# Fitting a nanobody to phosphoribosyl-ATP pyrophosphatase

This site on phosphoribosyl-ATP pyrophosphatase from Eubacteriales poses a problem of mixed chemistry. Its largely helical surface sets lysines beside acidic side chains, with tyrosines among them. A binder has to accommodate both signs of charge at close range while repaying the cost of stripping away their water.

Target sequence: MNQNNVIKDLYEIIEDRKINPGENSYTSYLFEKGLDKILKKVGEECSEVIIGSKNNNKNEIIYEISDLIYHILVLMVEQNIKLEDIEKELSKRREKTGNKKPERIGVDKNS

Starting nanobody (VHH) sequence: DVQLVESGGGLVQPGGSLRLSCAASESFSVSGDMAWYRQGPGEQRELVAVIERSDDLFYADSVKGRFTISRDNAKNMVYLLMSNLRPEDTAVYYCNRLWGTPWGQGTQVTVSS

Structure prediction before any mutation:
């Protein structure tokens, strides 16, 4: 299977597990348990990212960040938040850093 | 470095039982989300059971009611008790963190009359 956009593919798989829970996958189990369970997992994985970073272990950090991303995607599907919603918000923030230019950051009105 | 070592597999008759063990090195803690996976001949590796940090449990439908995952944090061990085994349970069984890599050598379970 070609995976040009792994995050998008993962989101779609997670979405399918919510819609078609016929084979009790771990992802479907999370949706069955509901929002509070999913939120607990997000918090736990976030804490593991912090611990891994303090231990300066790159492979552990990659593992925990990937696991956090997975659970964030589960949360997004649970809350009907699409990847496009996040992309649009991040794109707005990129445009505000202003490369097009003529905006002079730092010479704005308050100096 | 080998961090997780699976053992306890073998040849059993249908309806039999086996207890698999997963011994973690001192540098690896089994207190997080731990899982057993299996890979049958010519098949993809599949998730069998999970024991979460909270001790919440997940089992694949194919093994629910027959397999029990457990752990002993003091001994740094994870276990899979398999009961009422069927030929379809024949596979190499692997222990890992949920979604973890890399994989150990696993332990072979063969269910055959």
């Amino acid at each position: 299977m070609n995976q040009n956009n792994v995050i998008k593919d993962l989101y779609e798989i997670i979405e399918d597990r919510k819609i078609n829970p016929g084979e009790n996958s771990y992802t479907s189990y999370l949706f069955e348990k509901g929002l509070d369970k999913i939120l607990k997992k997000v918090g736990e994985e976030c804490s593991e990212v912090i611990i891994g970073s303090k231990n300066n272990n790159k492979n552990e950090i990659i593992y925990e960040i990937s696991d956090l991303i997975y659970h964030i995607l589960v949360l997004m599907v649970e809350q009907n938040i699409k990847l496009e919603d996040i992309e649009k918000e991040l794109s707005k923030r990129r445009e505000k850093t202003g490369n097009k230019k003529p905006e002079r950051i730092g010479v704005d009105k308050n100096s | 470095d080998v961090q997780l070592v699976e053992s306890g597999g073998g040849l059993v008759q249908p309806g039999g039982s086996l207890r698999l063990s997963c011994a973690a090195s001192e540098s690896f803690s089994v207190s997080g989300d731990m899982a057993w996976y299996r890979q049958g001949p010519g098949e993809q590796r599949e998730l069998v059971a999970v024991i979460e940090r909270s001790d919440d449990l997940f089992y694949a439908d194919s093994v629910k009611g027959r397999f029990t995952i457990s752990r002993d944090n003091a001994k740094n061990m994870v276990y899979l008790l398999m009961s009422n085994l069927r030929p379809e349970d024949t596979a190499v069984y692997y222990c890992n963190r949920l979604w973890g890599t890399p994989w150990g050598q696993g332990t072979q379970v063969t269910v055959s009359s």

All structures and outcomes here are computed predictions, not experimental measurements. Numbering runs sequentially along each chain rather than by an antibody scheme. Each candidate carries swaps in the binder, and is built from and compared with the best design so far.

## L98→Y

L98, in CDR3, rests against target Y26 and hydrogen-bonds through its backbone to target Y63. Tyrosine is expected to leave affinity about the same, so leucine stays. Both contacts survive, and binder W99 picks up target L10. There appears to be room for a ring, but little reward for it.

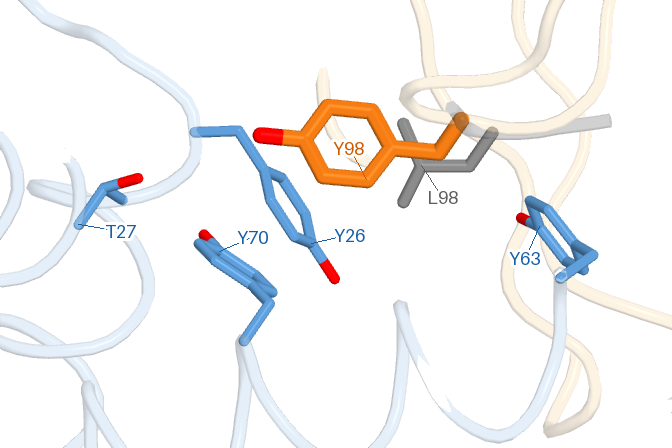
L98→Y beside target Y26, Y63 and Y70, with the old side chain gray, the new one orange and target residues blue. Here and below, any dashes link polar atoms that lie close in one sampled model; some don't hold up in repeat predictions, and the text doesn't count them.

## R97→E

R97, also in CDR3, forms a salt bridge with target E60 and leans on Y63. Reversing its charge is expected to reduce affinity sharply. Glutamate only grazes Y63, the pose shifts, and binder F58 loses target N24, S25 and Y26. Repulsion from the acidic surface probably displaces the nanobody.

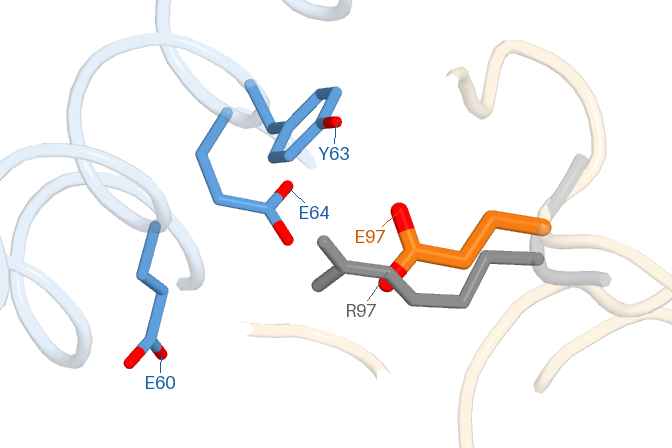
R97→E with target E60, Y63 and E64.

## E52→S, F58→L and W99→F

In CDR2, E52 hydrogen-bonds to target Y26 and pairs with K37, while F58 covers target N24, S25, Y26 and Y29. In CDR3, W99 also touches Y26. Together, the swaps are expected to reduce affinity. S52 has no steady partner, L58 keeps only Y26 and Y29, and F99 touches target Y26 and Y70. Losing the glutamate's polar bonds is a plausible cost, though the effects cannot be separated.

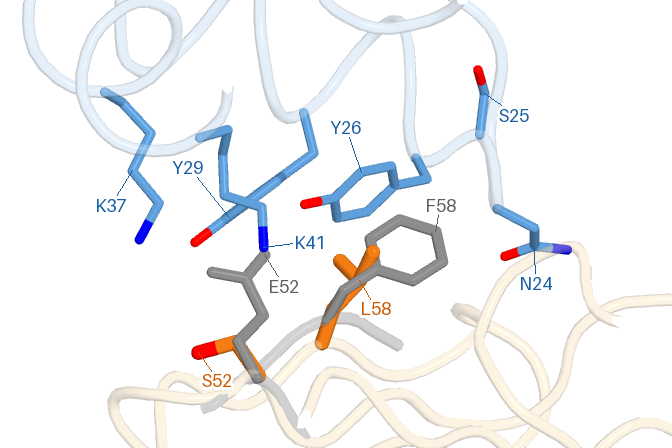
F58→L and E52→S with target N24, Y26, Y29 and K37.

## S54→R

S54, in CDR2, just brushes target K37 and K40. No real change in affinity is expected from arginine, and it is not kept. The longer side chain only skims target K40 and E44, where attraction and repulsion may cancel.

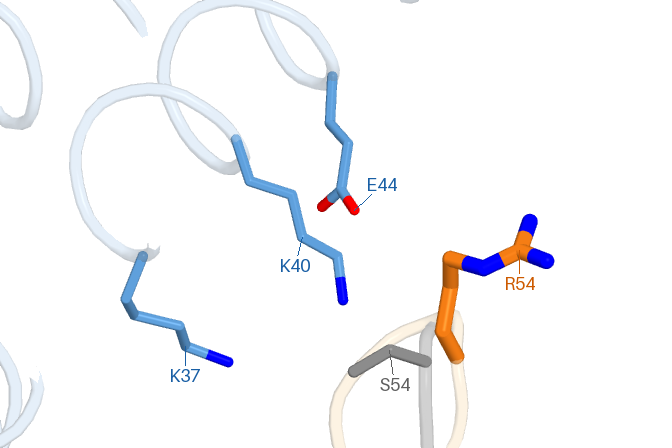
S54→R near target K37, K40 and E44.

## D33→G

D33, in CDR1, forms a salt bridge with target K41 but lies close to the target's acidic E44, E45 and D67. With glycine, affinity is expected to fall. G33 scarcely reaches target Y63, and the pose shifts, with binder E52 gaining K41 but losing its hydrogen bond to target Y26. The aspartate's bridge may be worth more than the nearby repulsion costs, or glycine may loosen the backbone.

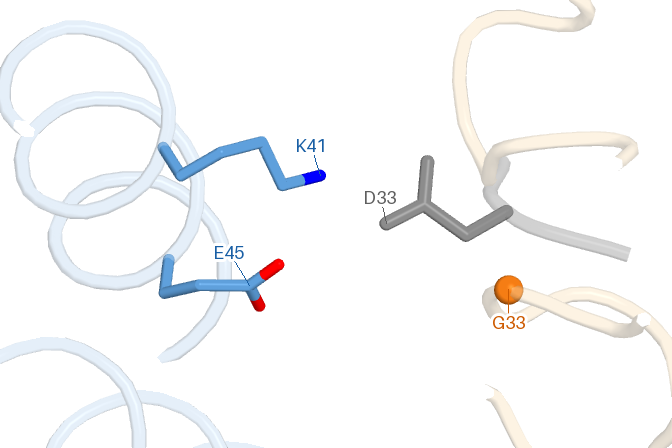
D33→G with target K41 and E45.

## R53→Q

R53, in CDR2, makes a salt bridge with target E48. This candidate is expected to bind about as well as the starting design, which remains the best so far. Glutamine hydrogen-bonds to the same glutamate, so a neutral polar partner seems sufficient in this pose.

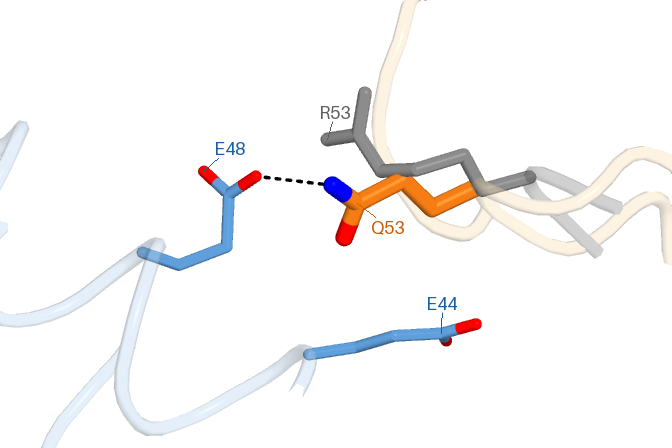
R53→Q beside target E44 and E48.

## W99→R

W99 lays its ring against target Y26. Arginine here is expected to enhance affinity, and this becomes the best design so far. R99 forms a salt bridge with target D67 and lies against Y70. Elsewhere, binder E52 gains a bridge to target K41, and binder E46 and A60 replace D61 at target N24. Arginine likely suits this spot because it offers a charge to the carboxylate and a broad surface to the neighboring ring.

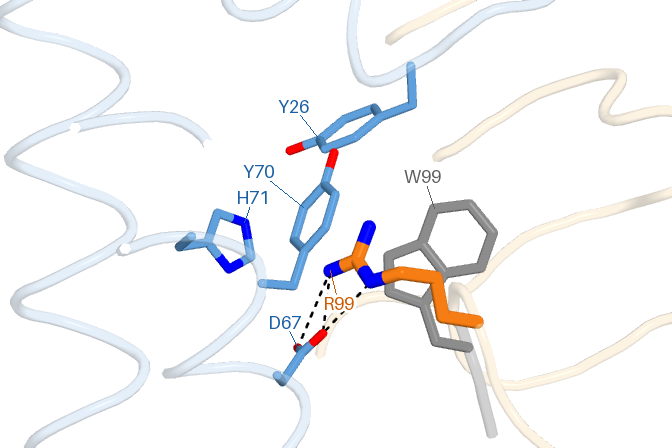
W99→R among target Y26, D67, Y70 and H71.

## E52→H, L98→R and G100→T

E52 now engages target Y26, K37 and K41. L98 contacts target Y26 and Y63, and G100, in CDR3, grazes Y63. A large reduction in affinity is expected from this combination. The nanobody cannot be placed reliably, so there are no new contacts to interpret. Removing an acid beside lysines and putting charge into a hydrophobic contact could both contribute.

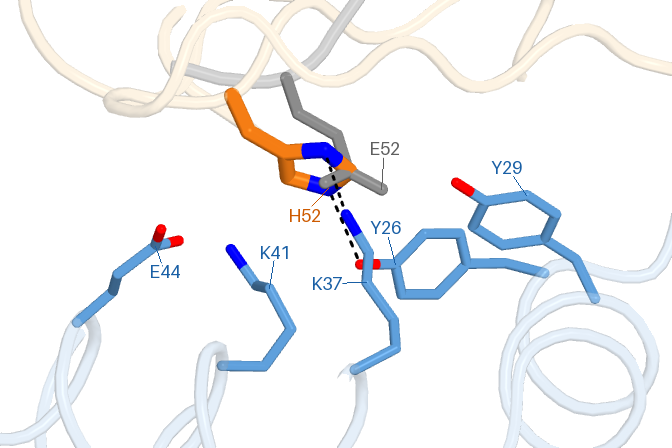
E52→H with target Y26, Y29, K37 and K41.

## F28→Y

F28, in CDR1, has no stable contact with the target in this pose. Adding a hydroxyl leaves expected affinity essentially unchanged, and phenylalanine stays. Tyrosine finds no partner either, which probably explains the indifference.

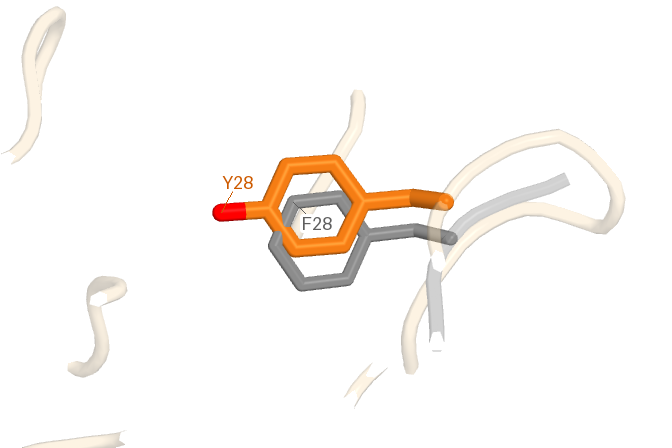
F28→Y, with no target residue near enough to draw.

## S29→V

Its CDR1 neighbor S29 also lacks a steady target contact. The swap to valine is expected to enhance affinity and is carried forward with R99. V29 makes no steady contact itself, but binder V2 now meets target Y63, binder E26 hydrogen-bonds to target N57, and binder F28 reaches target N59. Binder D33 moves clear of target E44 and D67, while binder R97 exchanges target E60 for E64 and D67. The benefit looks indirect, perhaps because the branched side chain favors a different loop shape.

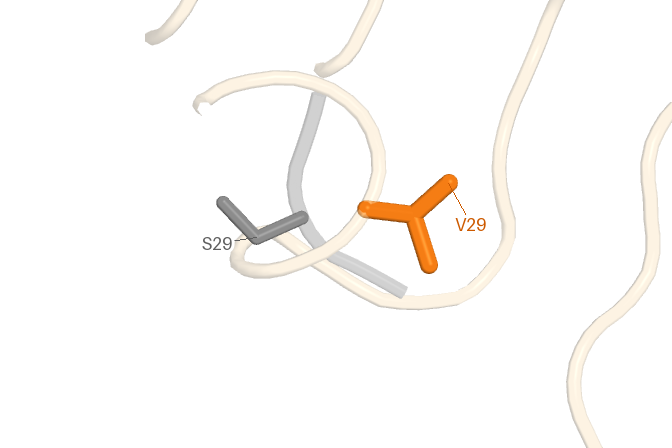
S29→V, with the old binder laid onto the new pose and no target residue near enough to draw.

## R99→G

R99 holds target D67 and Y70. Removing its side chain is expected to reduce affinity greatly. Glycine keeps neither contact, and binder T101 loses a backbone hydrogen bond to target Y63. This supports a direct role for arginine, although added loop flexibility may also matter.

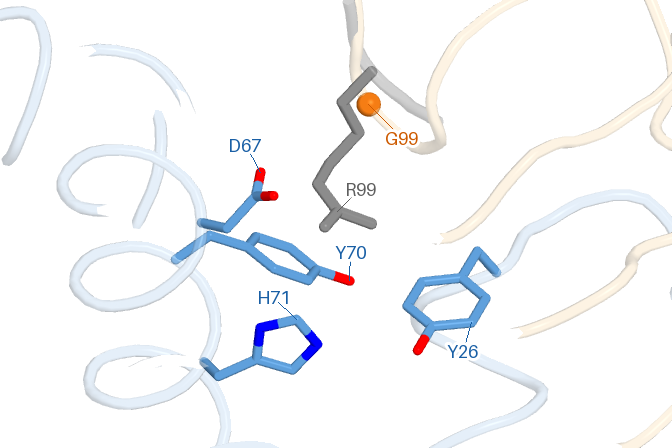
R99→G with target Y26, D67, Y70 and H71.

## F28→Y, S54→K and F58→L

F28 now sits against target N59, E60 and Y63. S54 skims target K40 and E44, and F58 touches target N24 and Y29. Lower affinity is expected for this candidate. Y28 retains only E60, K54 meets E44, and L58 retains only Y29. Binder V2 and E26 also lose target Y63 and N57, respectively. CDR1 seems less well seated, but no single swap can be blamed.

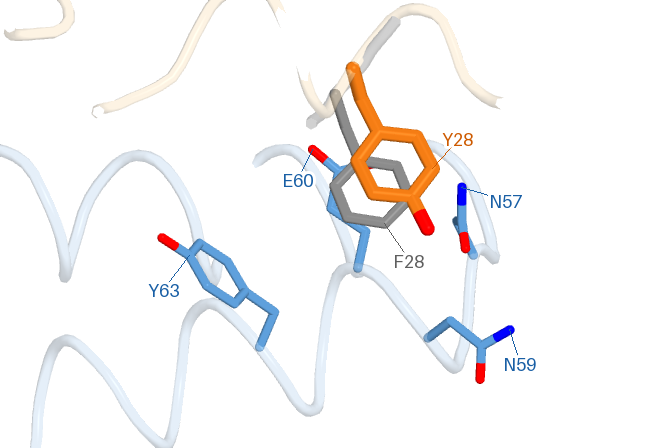
F28→Y with target N57, N59, E60 and Y63.

## R97→Y

R97 lies along target Y63 and bridges to E64 and D67. Tyrosine is expected to reduce affinity. It preserves the Y63 contact but cannot make the salt bridges, and binder V2 and T101 let go of Y63. Taken with the larger penalty for glutamate earlier, this suggests that positive charge matters here.

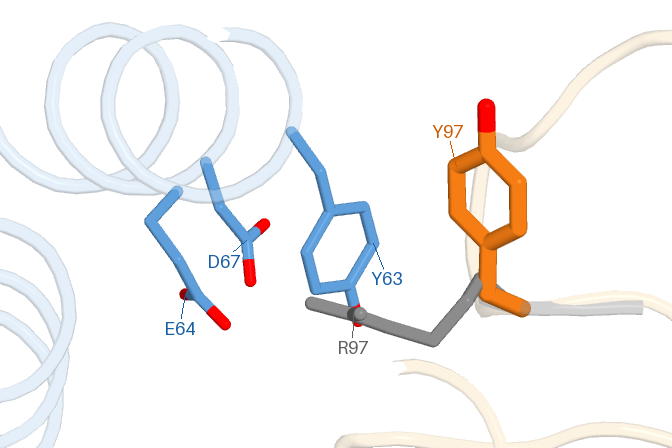
R97→Y beside target Y63, E64 and D67.

## L98→G

L98 presses against target Y26. Expected affinity drops steeply with glycine, which has no lasting target contact. Binder D33 takes up with Y26 while binder E52 loses it. Since tyrosine was tolerated, a bulky side chain here probably helps organize the contacts around that ring.

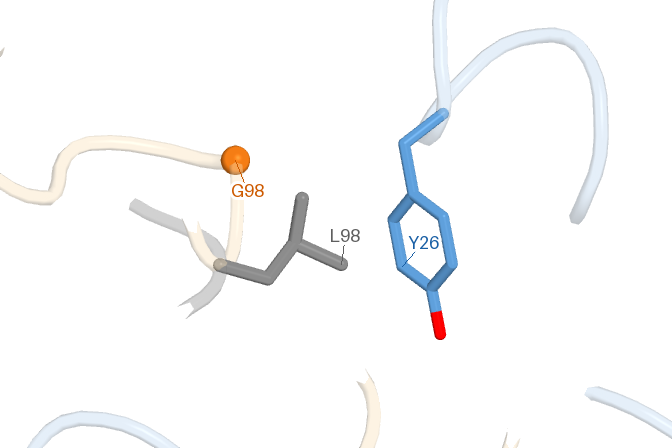
L98→G next to target Y26.

## F28→Y, F58→L and G100→T

F28 contacts target N59, E60 and Y63, F58 contacts target N24 and Y29, and G100 has no steady partner. These swaps are expected to enhance affinity, and all three enter the best design so far. Y28 keeps the phenylalanine's partners, L58 keeps Y29, and T100 settles against Y63. Binder L47 takes over N24 and binder R53 gains target E45, although binder E52 loses its bridge to target K41.

The earlier candidate with Y28 and L58 had the same parent but carried K54 instead of T100. The difference may therefore come from threonine's added packing, the absence of that lysine, or both.

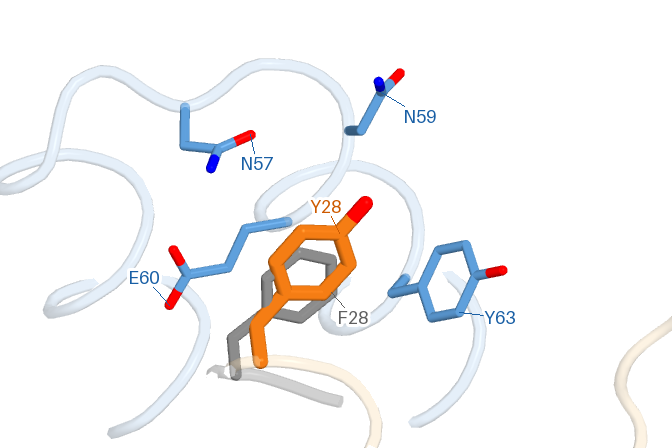
F28→Y among target N57, N59, E60 and Y63.

## R53→F

R53 now forms salt bridges with target E45, E48 and E64. Phenylalanine is expected to reduce affinity severely. Its ring lies against target E44 and E48, and binder Y28 slips off target N59 and Y63. Covering carboxylates without offering a charge or hydrogen bond is probably costly. Glutamine, tolerated in the starting design, could at least supply the latter.

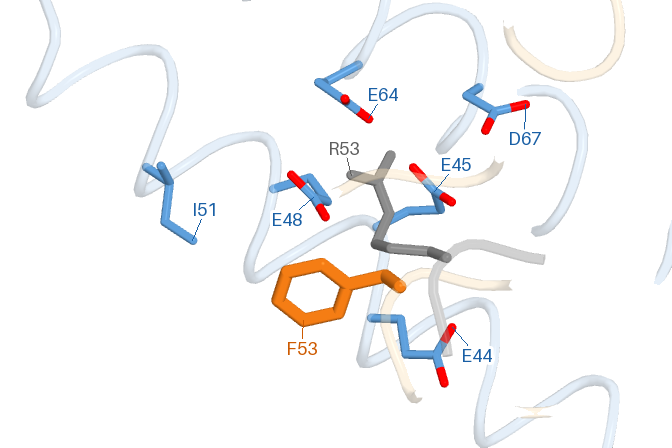
R53→F with target E44, E45, E48 and E64.

## Y28→E, R53→K and D56→Q

Y28 rests on target N59, E60 and Y63, R53 engages the glutamate cluster, and D56, in CDR2, pairs with target K37 and K40. The expected result is much weaker binding. E28 disengages, possibly repelled by E60. K53 bridges to target E45 and E64 but merely touches E48, and Q56 trades salt bridges for hydrogen bonds to target Y29 and K37. Binder R97 loses its bridges too, so the cost may be spread across several sites.

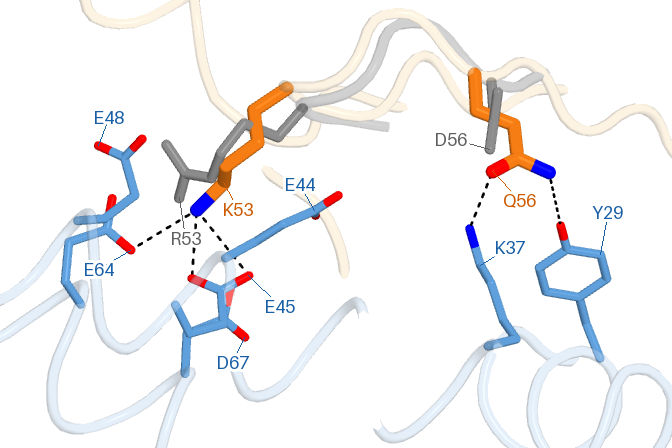
R53→K and D56→Q with target Y29, K37, E45, E48 and E64.

## Y28→K

Here Y28, lying across target N59, E60 and Y63, is swapped alone. Lysine is expected to reduce affinity. It only brushes target N55 and forms no bridge with E60. Binder R53 loses target E45, and binder R97 loses target E64 and D67. Neither charged replacement holds this patch, which suggests that it prefers an aromatic face.

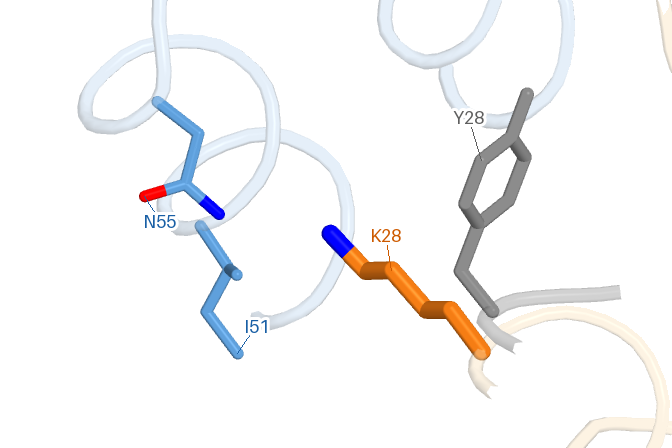
Y28→K near target I51 and N55, with the old binder laid onto the new pose.

## L98→P

L98 still sits against target Y26. With proline, a large loss of affinity is expected. P98 also touches Y26, so the contacts alone do not explain the result. Proline restricts the backbone and removes its amide hydrogen. With glycine also disfavored and tyrosine tolerated, the position may need both bulk and an ordinary backbone.

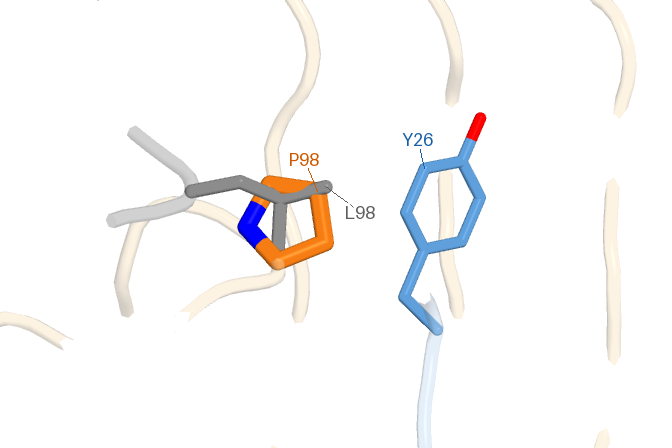
L98→P beside target Y26.

## The resulting design and what the target wants

The best design overall carries F28→Y, S29→V, F58→L, W99→R and G100→T. Together they are expected to enhance affinity greatly over the start, and the interface is predicted with confidence.

Final sequence: DVQLVESGGGLVQPGGSLRLSCAASESYVVSGDMAWYRQGPGEQRELVAVIERSDDLLYADSVKGRFTISRDNAKNMVYLLMSNLRPEDTAVYYCNRLRTTPWGQGTQVTVSS

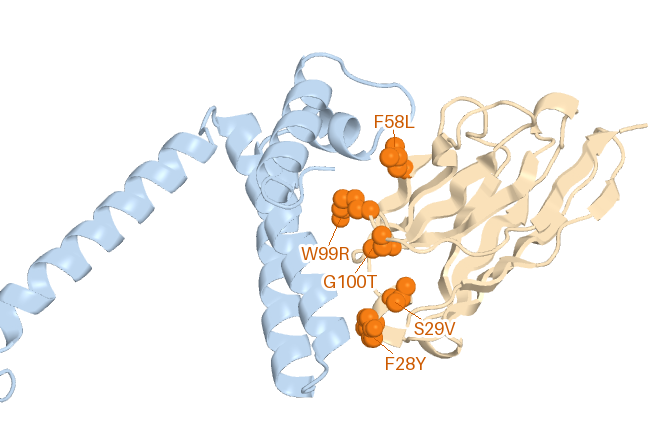
The whole final complex, with the target pale blue, the binder pale orange and side chains that differ from the start as orange spheres.

The predictions favor matching charge patch by patch. Arginines at binder positions 53, 97 and 99 serve the target's acidic E45, E48, E64 and D67. Acids at binder positions 33, 52 and 56 answer target K37, K40 and K41.

They also favor covering the target's tyrosines. Target Y63 takes an aromatic residue at binder position 28, alongside R97 and T100. Target Y26 takes binder V50, E52 and a bulky, largely hydrophobic side chain at 98, while target Y29 and Y70 meet binder L58 and R99, respectively. Valine at binder position 29 appears to help indirectly, by seating CDR1.

In the binder, the predictions argue against an acid or tyrosine at 97, a nonpolar ring at 53, charge at 28, glycine at 33, 98 or 99, and proline at 98.